A protein surface that mixes greasy and charged side chains poses a double problem: a binder must shield the nonpolar groups from water without burying a charge that has no partner. The site considered here, on a DUF2845 domain-containing protein from Gammaproteobacteria, was of this kind. A helix displayed tryptophan and leucine beside arginine and lysine, with glutamates on a nearby loop and strand.

The target sequence was: MMKTTLLAALLLLASLAQASSTLRCGSELISLGDSAWEVLRKCGEPVNQSQLGLKLQRDEYGLRYDVGVEEWIYGPRNGMYHILRFEGGRLRDIRSERNL

The starting antibody Fv was: VH: QITLKESGPTLVKPTQTLTLTCTFSGFSLSRVSVLVSWIRQPPGKALEWLASILGEFDNSNNPSLKSRLTVTKDTSKNQVVLTMTNMDPVDTATYYCARGIVGRHYGNTIDIWGQGTLVTVSS VL: DIQMTQSPSSLSTSVGDRVTITCRASQDISNYLAWYQQKPGKAPKLLIYAASRLASGVASRFSGSGSGTDFTFTISSLQPEDVATYFCQQGWSETLTFGQGTKLEIK

In silico complex, binder last:
């Protein structure tokens, strides 16, 4: 029995993701909690956007409602991509990765 | 190439709900920087902003009217819908839908207006 | 909200005259100001964005200037087809606000 070396070797490029609470866009700074509008005004249009679906949230009375989850990608800038996650139009996560 | 067209009733009775649809062609409503706004102009009067929707996120409503206004988006139909409850004769106006691209160079500038539709509220 | 105060409210002048319209914002809006032309019975048309940039296809007799709170719109030589209402719009905030308009007529 001969090995048929099916090297579907996906070269998994290791990416180092770094989380942060802020991101600089030129002279402007965005922070977690900023609105999508503020991010667009400060950083401009992302190079990629993806809808990630809905996330269930609860109001202060315990009533459930859905919010949209969206991911925006900026870069590359100095070899880095910046991945922004929005929930209900608010910036909730900033990650920086060398490879996507 | 890019066009916006308002559609809906032109005559509404007091207390009824107005529903207007804005249909877009020549661009995609899924782009996150696309701001769609509803703006009205009573005869001979200034423009009044009603509400906006940005991407898939959230509505911004004129605070003086916010309990009466709902804006929804259907990207599969390339449409944005305004619903305004409890219409009154003072709401008689030309209603416009309008598009802007939010960005560092433009802010919230409207670059394309629909043709407008006159809505008359009377008995 | 950011209030936009526009002056004058109306203006009657002659073909070939220089026209100046001003707009003042209630707070600093940087250069995020647009000017629109609205002819009777028509939708508004964008003329100037970012305070001073001419929109595509707009005649060069139209111009804008200013930053911060004080903005000026100019028609260098009025033409008959320029009869319209002109208004400013601040693009700084998520809520949109407009000047009340300037009705321009030919004597």
């Amino acid at each position: 029995m001969m090995k048929t070396t099916l090297l579907a070797a996906l070269l998994l490029l290791a990416s180092l993701a770094q989380a942060s609470s802020t991101l600089r866009c030129g002279s402007e700074l965005i922070s977690l909690g900023d609105s999508a509008w503020e991010v667009l005004r400060k950083c401009g249009e992302p190079v990629n956007q993806s809808q990630l679906g809905l996330k269930l949230q609860r109001d202060e009375y315990g009533l459930r409602y859905d919010v949209g989850v969206e991911e925006w990608i900026y870069g590359p800038r100095n070899g880095m991509y910046h991945i922004l996650r929005f929930e209900g139009g608010r910036l909730r996560d900033i990650r920086s990765e060398r490879n996507l | 190439q890019i066009t916006l067209k308002e559609s809906g009733p032109t005559l509404v009775k007091p207390t009824q709900t107005l529903t207007l649809t804005c249909t877009f062609s020549g661009f995609s409503l899924s782009r996150v920087s696309v701001l769609v706004s509803w703006i009205r102009q009573p005869p001979g009067k200034a423009l009044e902003w009603l509400a906006s929707i940005l991407g898939e996120f959230d509505n911004s409503n004129n605070p003086s009217l916010k309990s009466r206004l709902t804006v929804t988006k259907d990207t599969s139909k390339n449409q944005v819908v305004l619903t305004m409850t409890n219409m009154d004769p003072v709401d008689t106006a030309t209603y416009y839908c309008a598009r802007g691209i939010v960005g560092r160079h433009y802010g919230n500038t409207i670059d394309i207006w629909g043709q407008g539709t006159l809505v008359t509220v009377s008995s | 909200d950011i209030q936009m105060t526009q002056s004058p409210s109306s203006l009657s002048t002659s073909v070939g005259d220089r026209v100046t319209i001003t707009c003042r914002a209630s707070q600093d809006i940087s250069n995020y100001l647009a000017w629109y032309q609205q002819k009777p019975g028509k939708a508004p048309k964008l003329l100037i964005y970012a305070a001073s940039r001419l929109a595509s296809g707009v005649a060069s007799r139209f111009s804008g200037s200013g930053s911060g709170t004080d903005f000026t719109f100019t028609i260098s030589s009025l033409q008959p087809e320029d009869v319209a209402t002109y208004f400013c719009q601040q693009g700084w905030s998520e809520t949109l606000t407009f000047g009340q308009g300037t009705k321009l007529e030919i004597k």

Every structure and every effect on binding described here came from computation, and none was measured. Antibody residues carry the prefix H: or L: for the heavy or light chain, and target residues carry none. Numbering is sequential along each chain, not by an antibody convention.

In the starting model, H:S30 and H:V32 of CDR-H1 made backbone hydrogen bonds to Q49, while H:R31 and H:S33 engaged E45. H:L54, H:V102, H:N108 and L:E94 gathered around W37, and L:Y32 and L:W92 lay against R41. Each trial modified the running best, initially this design.

Trial 1 combined H:G103F with L:S93D, and the pair was predicted to weaken binding. The CDR-H3 glycine had only grazed L40 and R41, and the CDR-L3 serine had only grazed W37. The variant could not be placed reliably on the target. Crowding by the ring or the cost of the new charge might have been responsible, but the two were not separated.

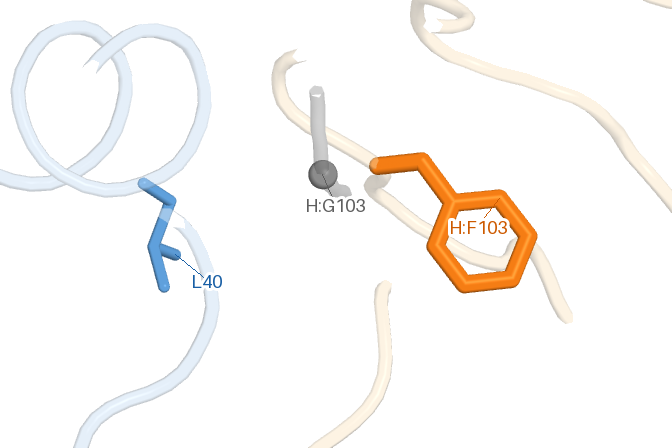
H:G103F overlaid on the earlier pose near L40, with the old side chain in gray, the new one in orange and the target in blue. Only one of the repeated predictions is pictured each time, with dashes for its possible hydrogen bonds; a bond that most other predictions lack is treated as absent in the text.

In trial 2, H:F57R with H:G103Y underperformed the starting design in silico. H:F57, in CDR-H2, had rested against E70, F86, G88 and G89, and no dependable pose emerged to show what replaced those contacts. Both aromatic substitutions at H:103 were consistent with a need for glycine there, although each came with a second mutation.

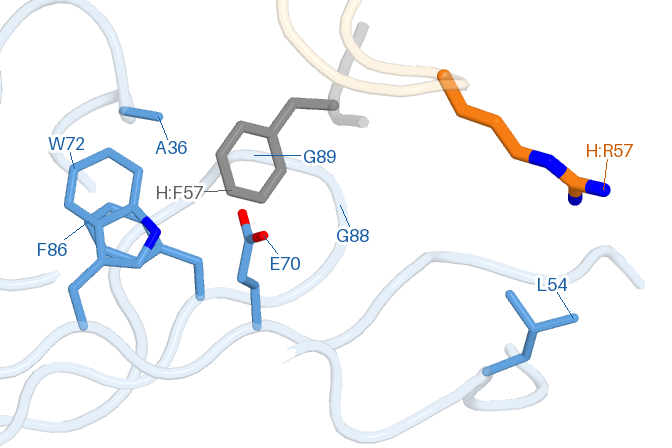
H:F57R superimposed on the earlier pose, among target residues including E70, F86, G88 and G89.

Trial 3 introduced H:L54R, which was predicted to improve binding. The CDR-H2 leucine had lain against W37 and L40, whereas the arginine formed a salt bridge with E70. H:F57 shifted from E70, F86 and G89 to the target's L54, and H:R104 gained a hydrogen bond to the K42 backbone. H:D58 also came near the like charge of E70, a repulsion that the arginine plausibly offset. This variant became the running best.

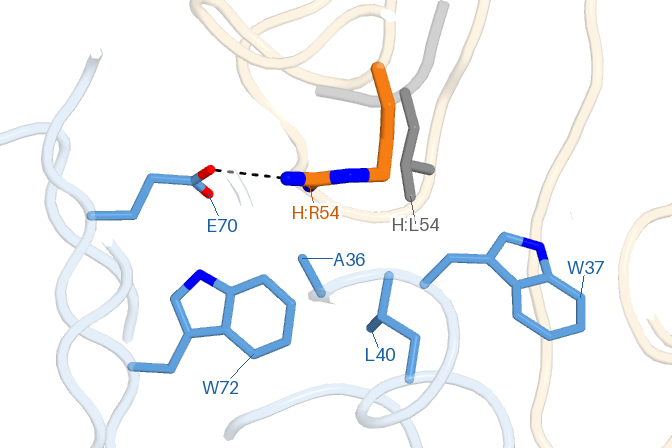
H:L54R with target residues A36, W37, L40, E70 and W72.

With H:F57Q and L:G91I, the design in trial 4 was predicted to bind far more weakly. The phenylalanine had been touching the target's L54 and G68, while the CDR-L3 glycine sat at the edge of W37. The new binding geometry was uncertain. Loss of the aromatic face, added bulk near the tryptophan, or both could have done the damage.

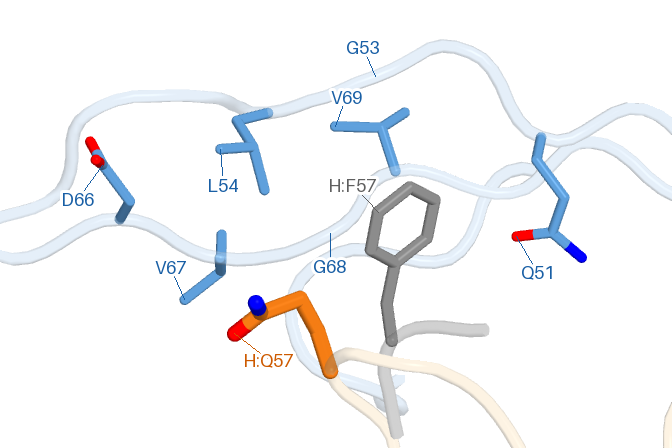
H:F57Q laid onto the earlier pose, near target residues Q51, G53, L54 and G68.

Trial 5, H:R104N, was predicted to impair binding severely. This CDR-H3 arginine had stretched along K42, C43 and G44 at the end of the helix, hydrogen-bonding to the K42 backbone. Asparagine can also donate hydrogen bonds but probably lacked the reach, and the variant found no convincing placement.

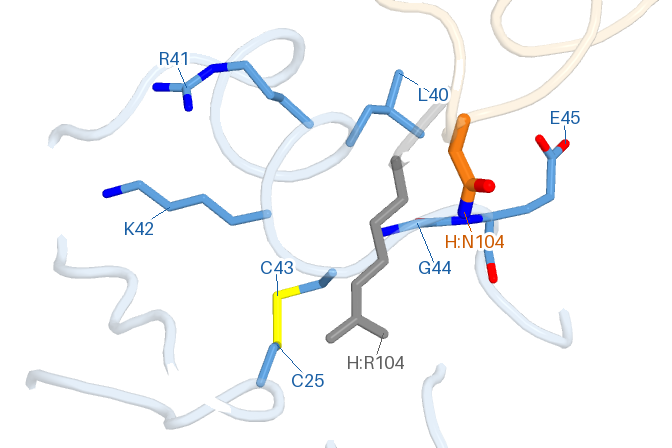
H:R104N on the earlier pose, beside K42, C43 and G44.

H:R104Y, in trial 6, also underperformed by a wide margin in silico. Tyrosine offered bulk and a hydroxyl donor, yet yielded no trustworthy pose. A rigid, neutral ring was presumably a poor substitute for a flexible cation at the C-terminal end of a helix, where free carbonyls tend to favor positive charge.

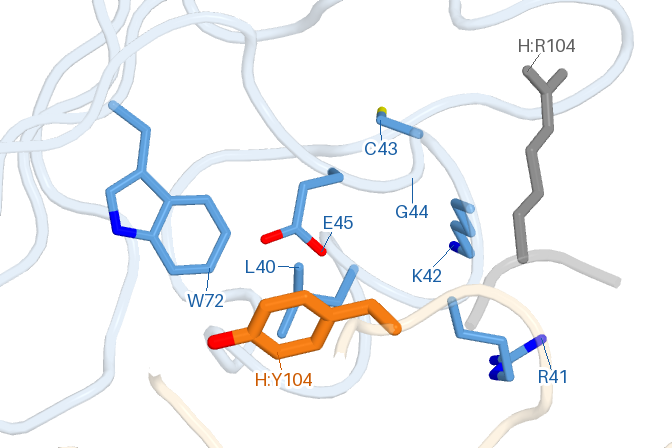
H:R104Y overlaid on the earlier pose, along the target segment from L40 to E45.

Trial 7 paired H:R31K with H:V32F and was predicted to weaken binding greatly. H:R31 had formed a salt bridge with E45, and H:V32 had nestled among P46, Q49 and W72. Lysine preserved the charge but altered the hydrogen-bonding geometry, while phenylalanine may have overfilled the valine's niche. With both changed and the pose unresolved, neither could be singled out.

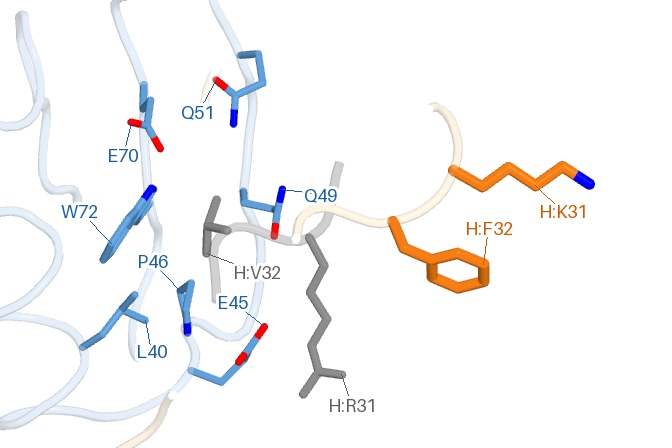
H:V32F and H:R31K placed on the earlier pose, with E45, P46, Q49 and W72.

In trial 8, L:S93V alone gave a design predicted to bind much more weakly. The serine had made only marginal contact with W37, and the valine variant had no reliable pose, so the contacts did not explain the loss. An effect of the branched side chain on the shape of CDR-L3 was one possibility.

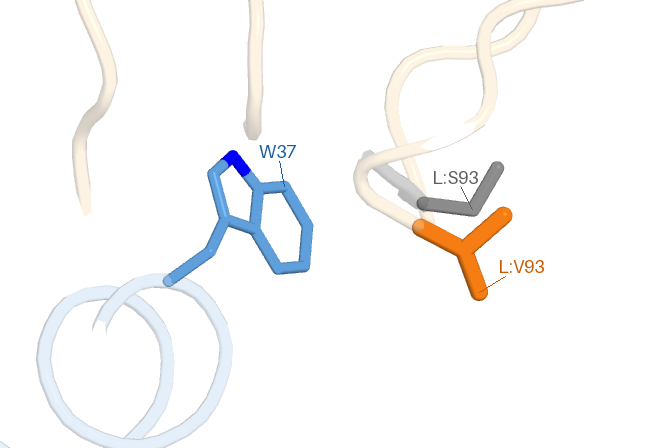
L:S93V beside W37.

Trial 9 tested H:R104S, which strongly underperformed the running best in silico. Serine was probably too short to follow the arginine's path along K42, C43 and G44, and the complex was left ill-defined. Small, medium and aromatic replacements had now fared alike, suggesting that the position needed arginine's combination of length and charge.

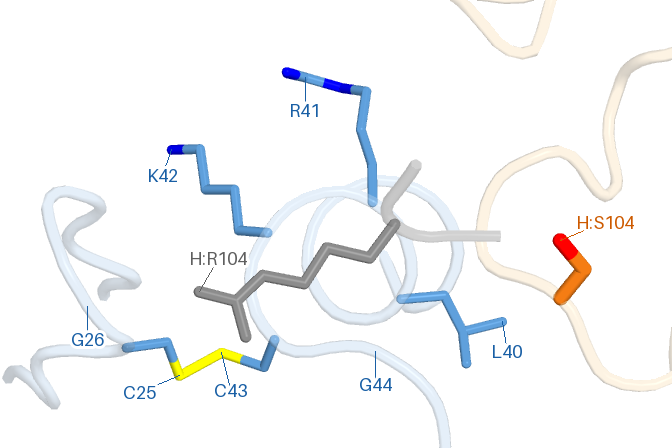
H:R104S superimposed on the earlier pose, near C25, K42, C43 and G44.

Together, H:S33R and L:S93F in trial 10 were predicted to impair binding sharply. The first removed a serine that hydrogen-bonded to E45, and the second put a ring at the fringe of W37. No secure pose resulted. Arginine might seem a natural partner for E45, but complementary charge helps only if the side chain fits, and the light-chain change could equally have caused the loss.

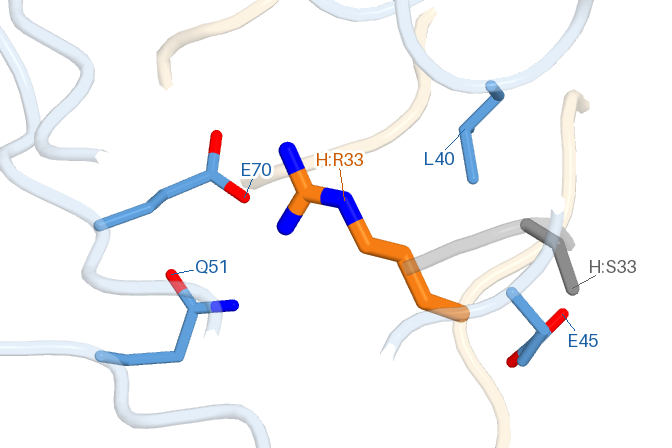
H:S33R laid onto the earlier pose, with L40, E45, Q51 and E70.

Trial 11 made the change H:V32T, and the variant was predicted to bind far more weakly. Threonine nearly matches valine in shape but exchanges a methyl for a hydroxyl. Although its placement remained uncertain, the likely penalty was stripping water from that hydroxyl where valine had met the nonpolar faces of P46 and W72.

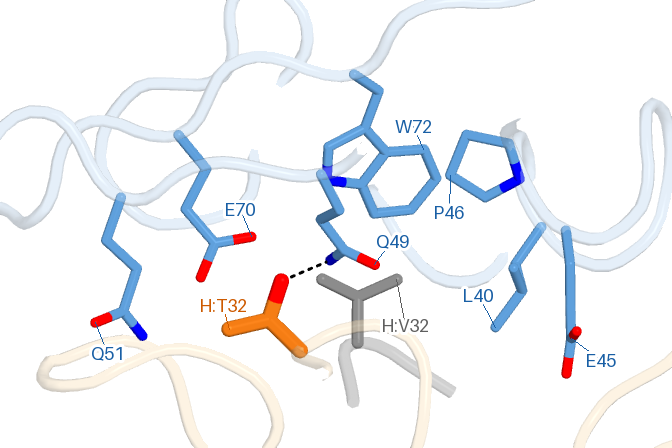
H:V32T among target residues including P46, Q49 and W72.

H:R54S, in trial 12, was predicted to weaken binding drastically. It removed the salt bridge with E70 and left no credible pose. Serine offered neither arginine's charge nor the nonpolar surface of the original leucine, which may explain why it served so poorly.

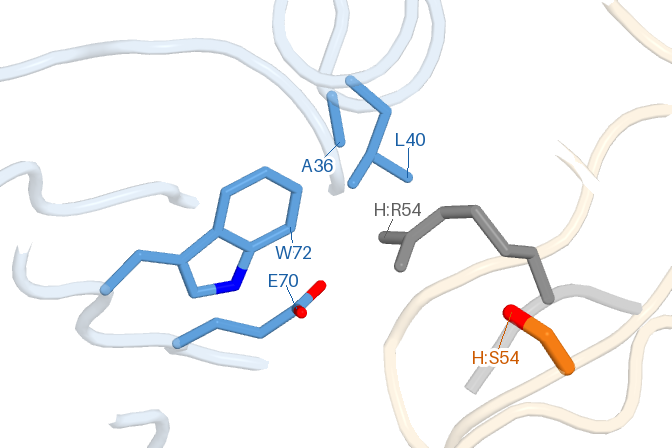
H:R54S on the earlier pose, with A36, L40, E70 and W72.

Trial 13 combined H:F57Y with L:W92Y and outperformed the running best in silico. H:Y57 retained the contacts with the target's L54 and G68 and extended to Q51 and G53. L:Y92, like the tryptophan, lay against R41 and made a backbone hydrogen bond to it. Elsewhere, H:R104 lost touch with G44. The broader footprint of H:Y57 was a possible cause of the gain, but neither mutation was tested alone. Both were carried forward.

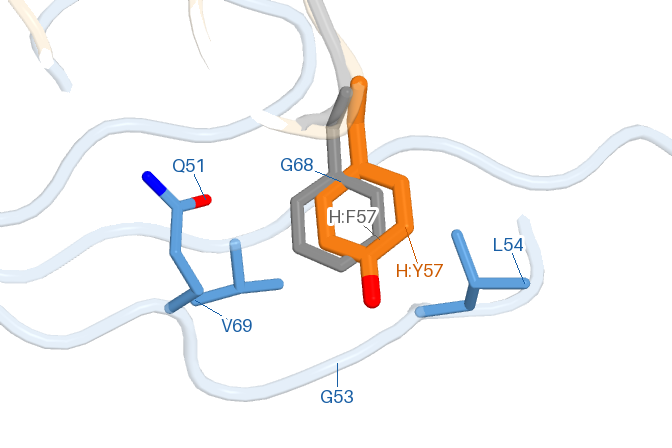
H:F57Y with target residues Q51, G53, L54, G68 and V69.

In trial 14, H:N108G was predicted to strengthen binding greatly. The CDR-H3 asparagine had pressed against W37, which the glycine scarcely reached. New contacts appeared elsewhere: backbone hydrogen bonds from H:L29 to Q51 and from L:Y92 to W37, and packing of H:V32 against Q51. Removing the side chain may have relieved crowding or freed the loop, letting both chains settle onto the target. The mutation joined the running best.

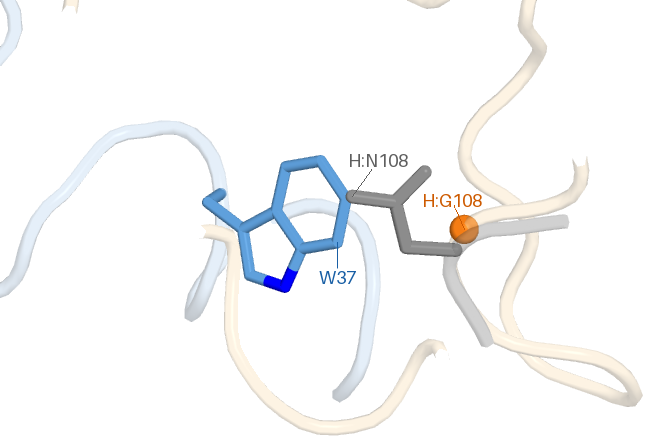
H:N108G next to W37.

Trial 15, H:Y106F, was predicted to leave binding essentially unchanged. Neither ring made persistent contact with the target from this CDR-H3 position, so the hydroxyl apparently mattered little to recognition. The running best kept its tyrosine.

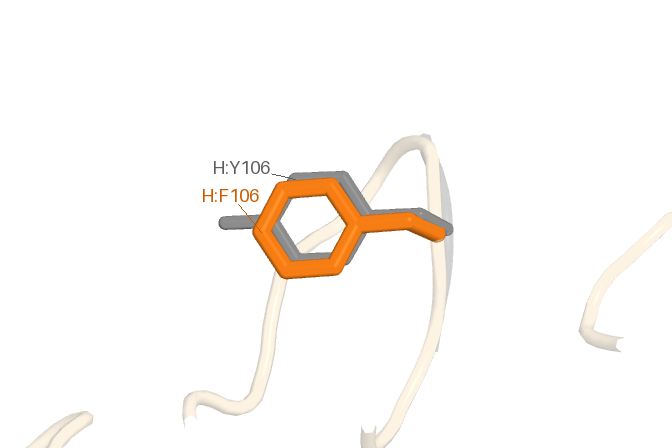
H:Y106F, with no target residue near enough to be drawn.

With H:G100V, the design in trial 16 was predicted to bind more tightly. The glycine, in CDR-H3, had made no lasting target contact, whereas valine reached W37. H:R54 gained contact with A36, H:D58 with G89 and H:V102 with R41, while H:L29, H:S30 and H:V32 lost their interactions with Q51. Better nonpolar coverage of the helix plausibly outweighed those losses, and the mutation was kept.

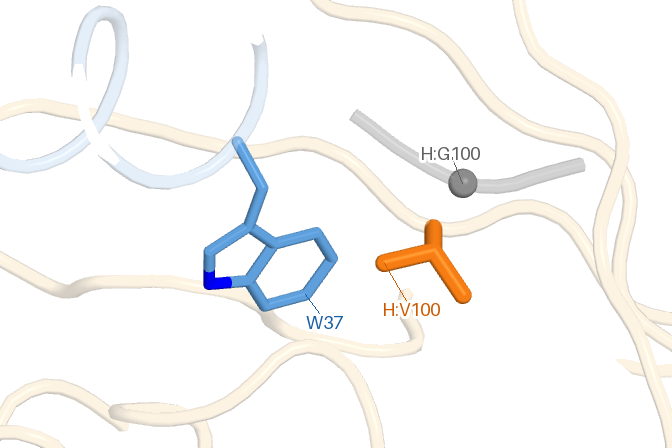
H:G100V beside W37.

The best design overall carried H:L54R, H:F57Y, H:G100V, H:N108G and L:W92Y. It far outperformed the starting antibody in silico, and its interface was modelled with confidence.

Its sequence was: VH: QITLKESGPTLVKPTQTLTLTCTFSGFSLSRVSVLVSWIRQPPGKALEWLASIRGEYDNSNNPSLKSRLTVTKDTSKNQVVLTMTNMDPVDTATYYCARVIVGRHYGGTIDIWGQGTLVTVSS VL: DIQMTQSPSSLSTSVGDRVTITCRASQDISNYLAWYQQKPGKAPKLLIYAASRLASGVASRFSGSGSGTDFTFTISSLQPEDVATYFCQQGYSETLTFGQGTKLEIK

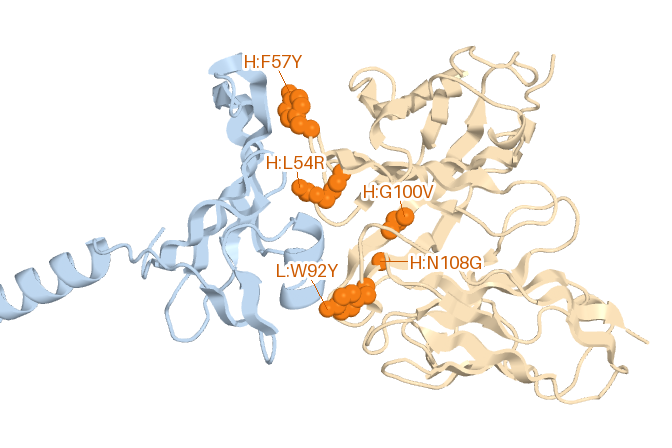
The whole final complex, with the target in pale blue, the binder in pale orange and side chains that differ from the start as orange spheres.

For this target, the predictions favored a close nonpolar fit around W37, bordered by specific polar contacts. H:L35, H:V100, H:V102 and L:L96 supplied aliphatic cover for the tryptophan, with glycine preferred to asparagine at H:108. At the border, they favored arginine at H:54 to pair with E70, arginine at H:104 to reach the backbone of K42 and C25, and a compact nonpolar valine at H:32 against P46 and W72. The best design also kept H:R31 and H:S33 on E45, an aromatic H:57 against the target's L54 and G68, and aromatic L:32 and L:92 against R41, although none of these was tested in isolation.

The predictions argued against neutral replacements for H:R54 or H:R104, a hydroxyl at H:32 and valine at L:93. Less certainly, because the evidence came from paired mutations, they also disfavored added bulk at H:32, H:33, H:103 and L:91.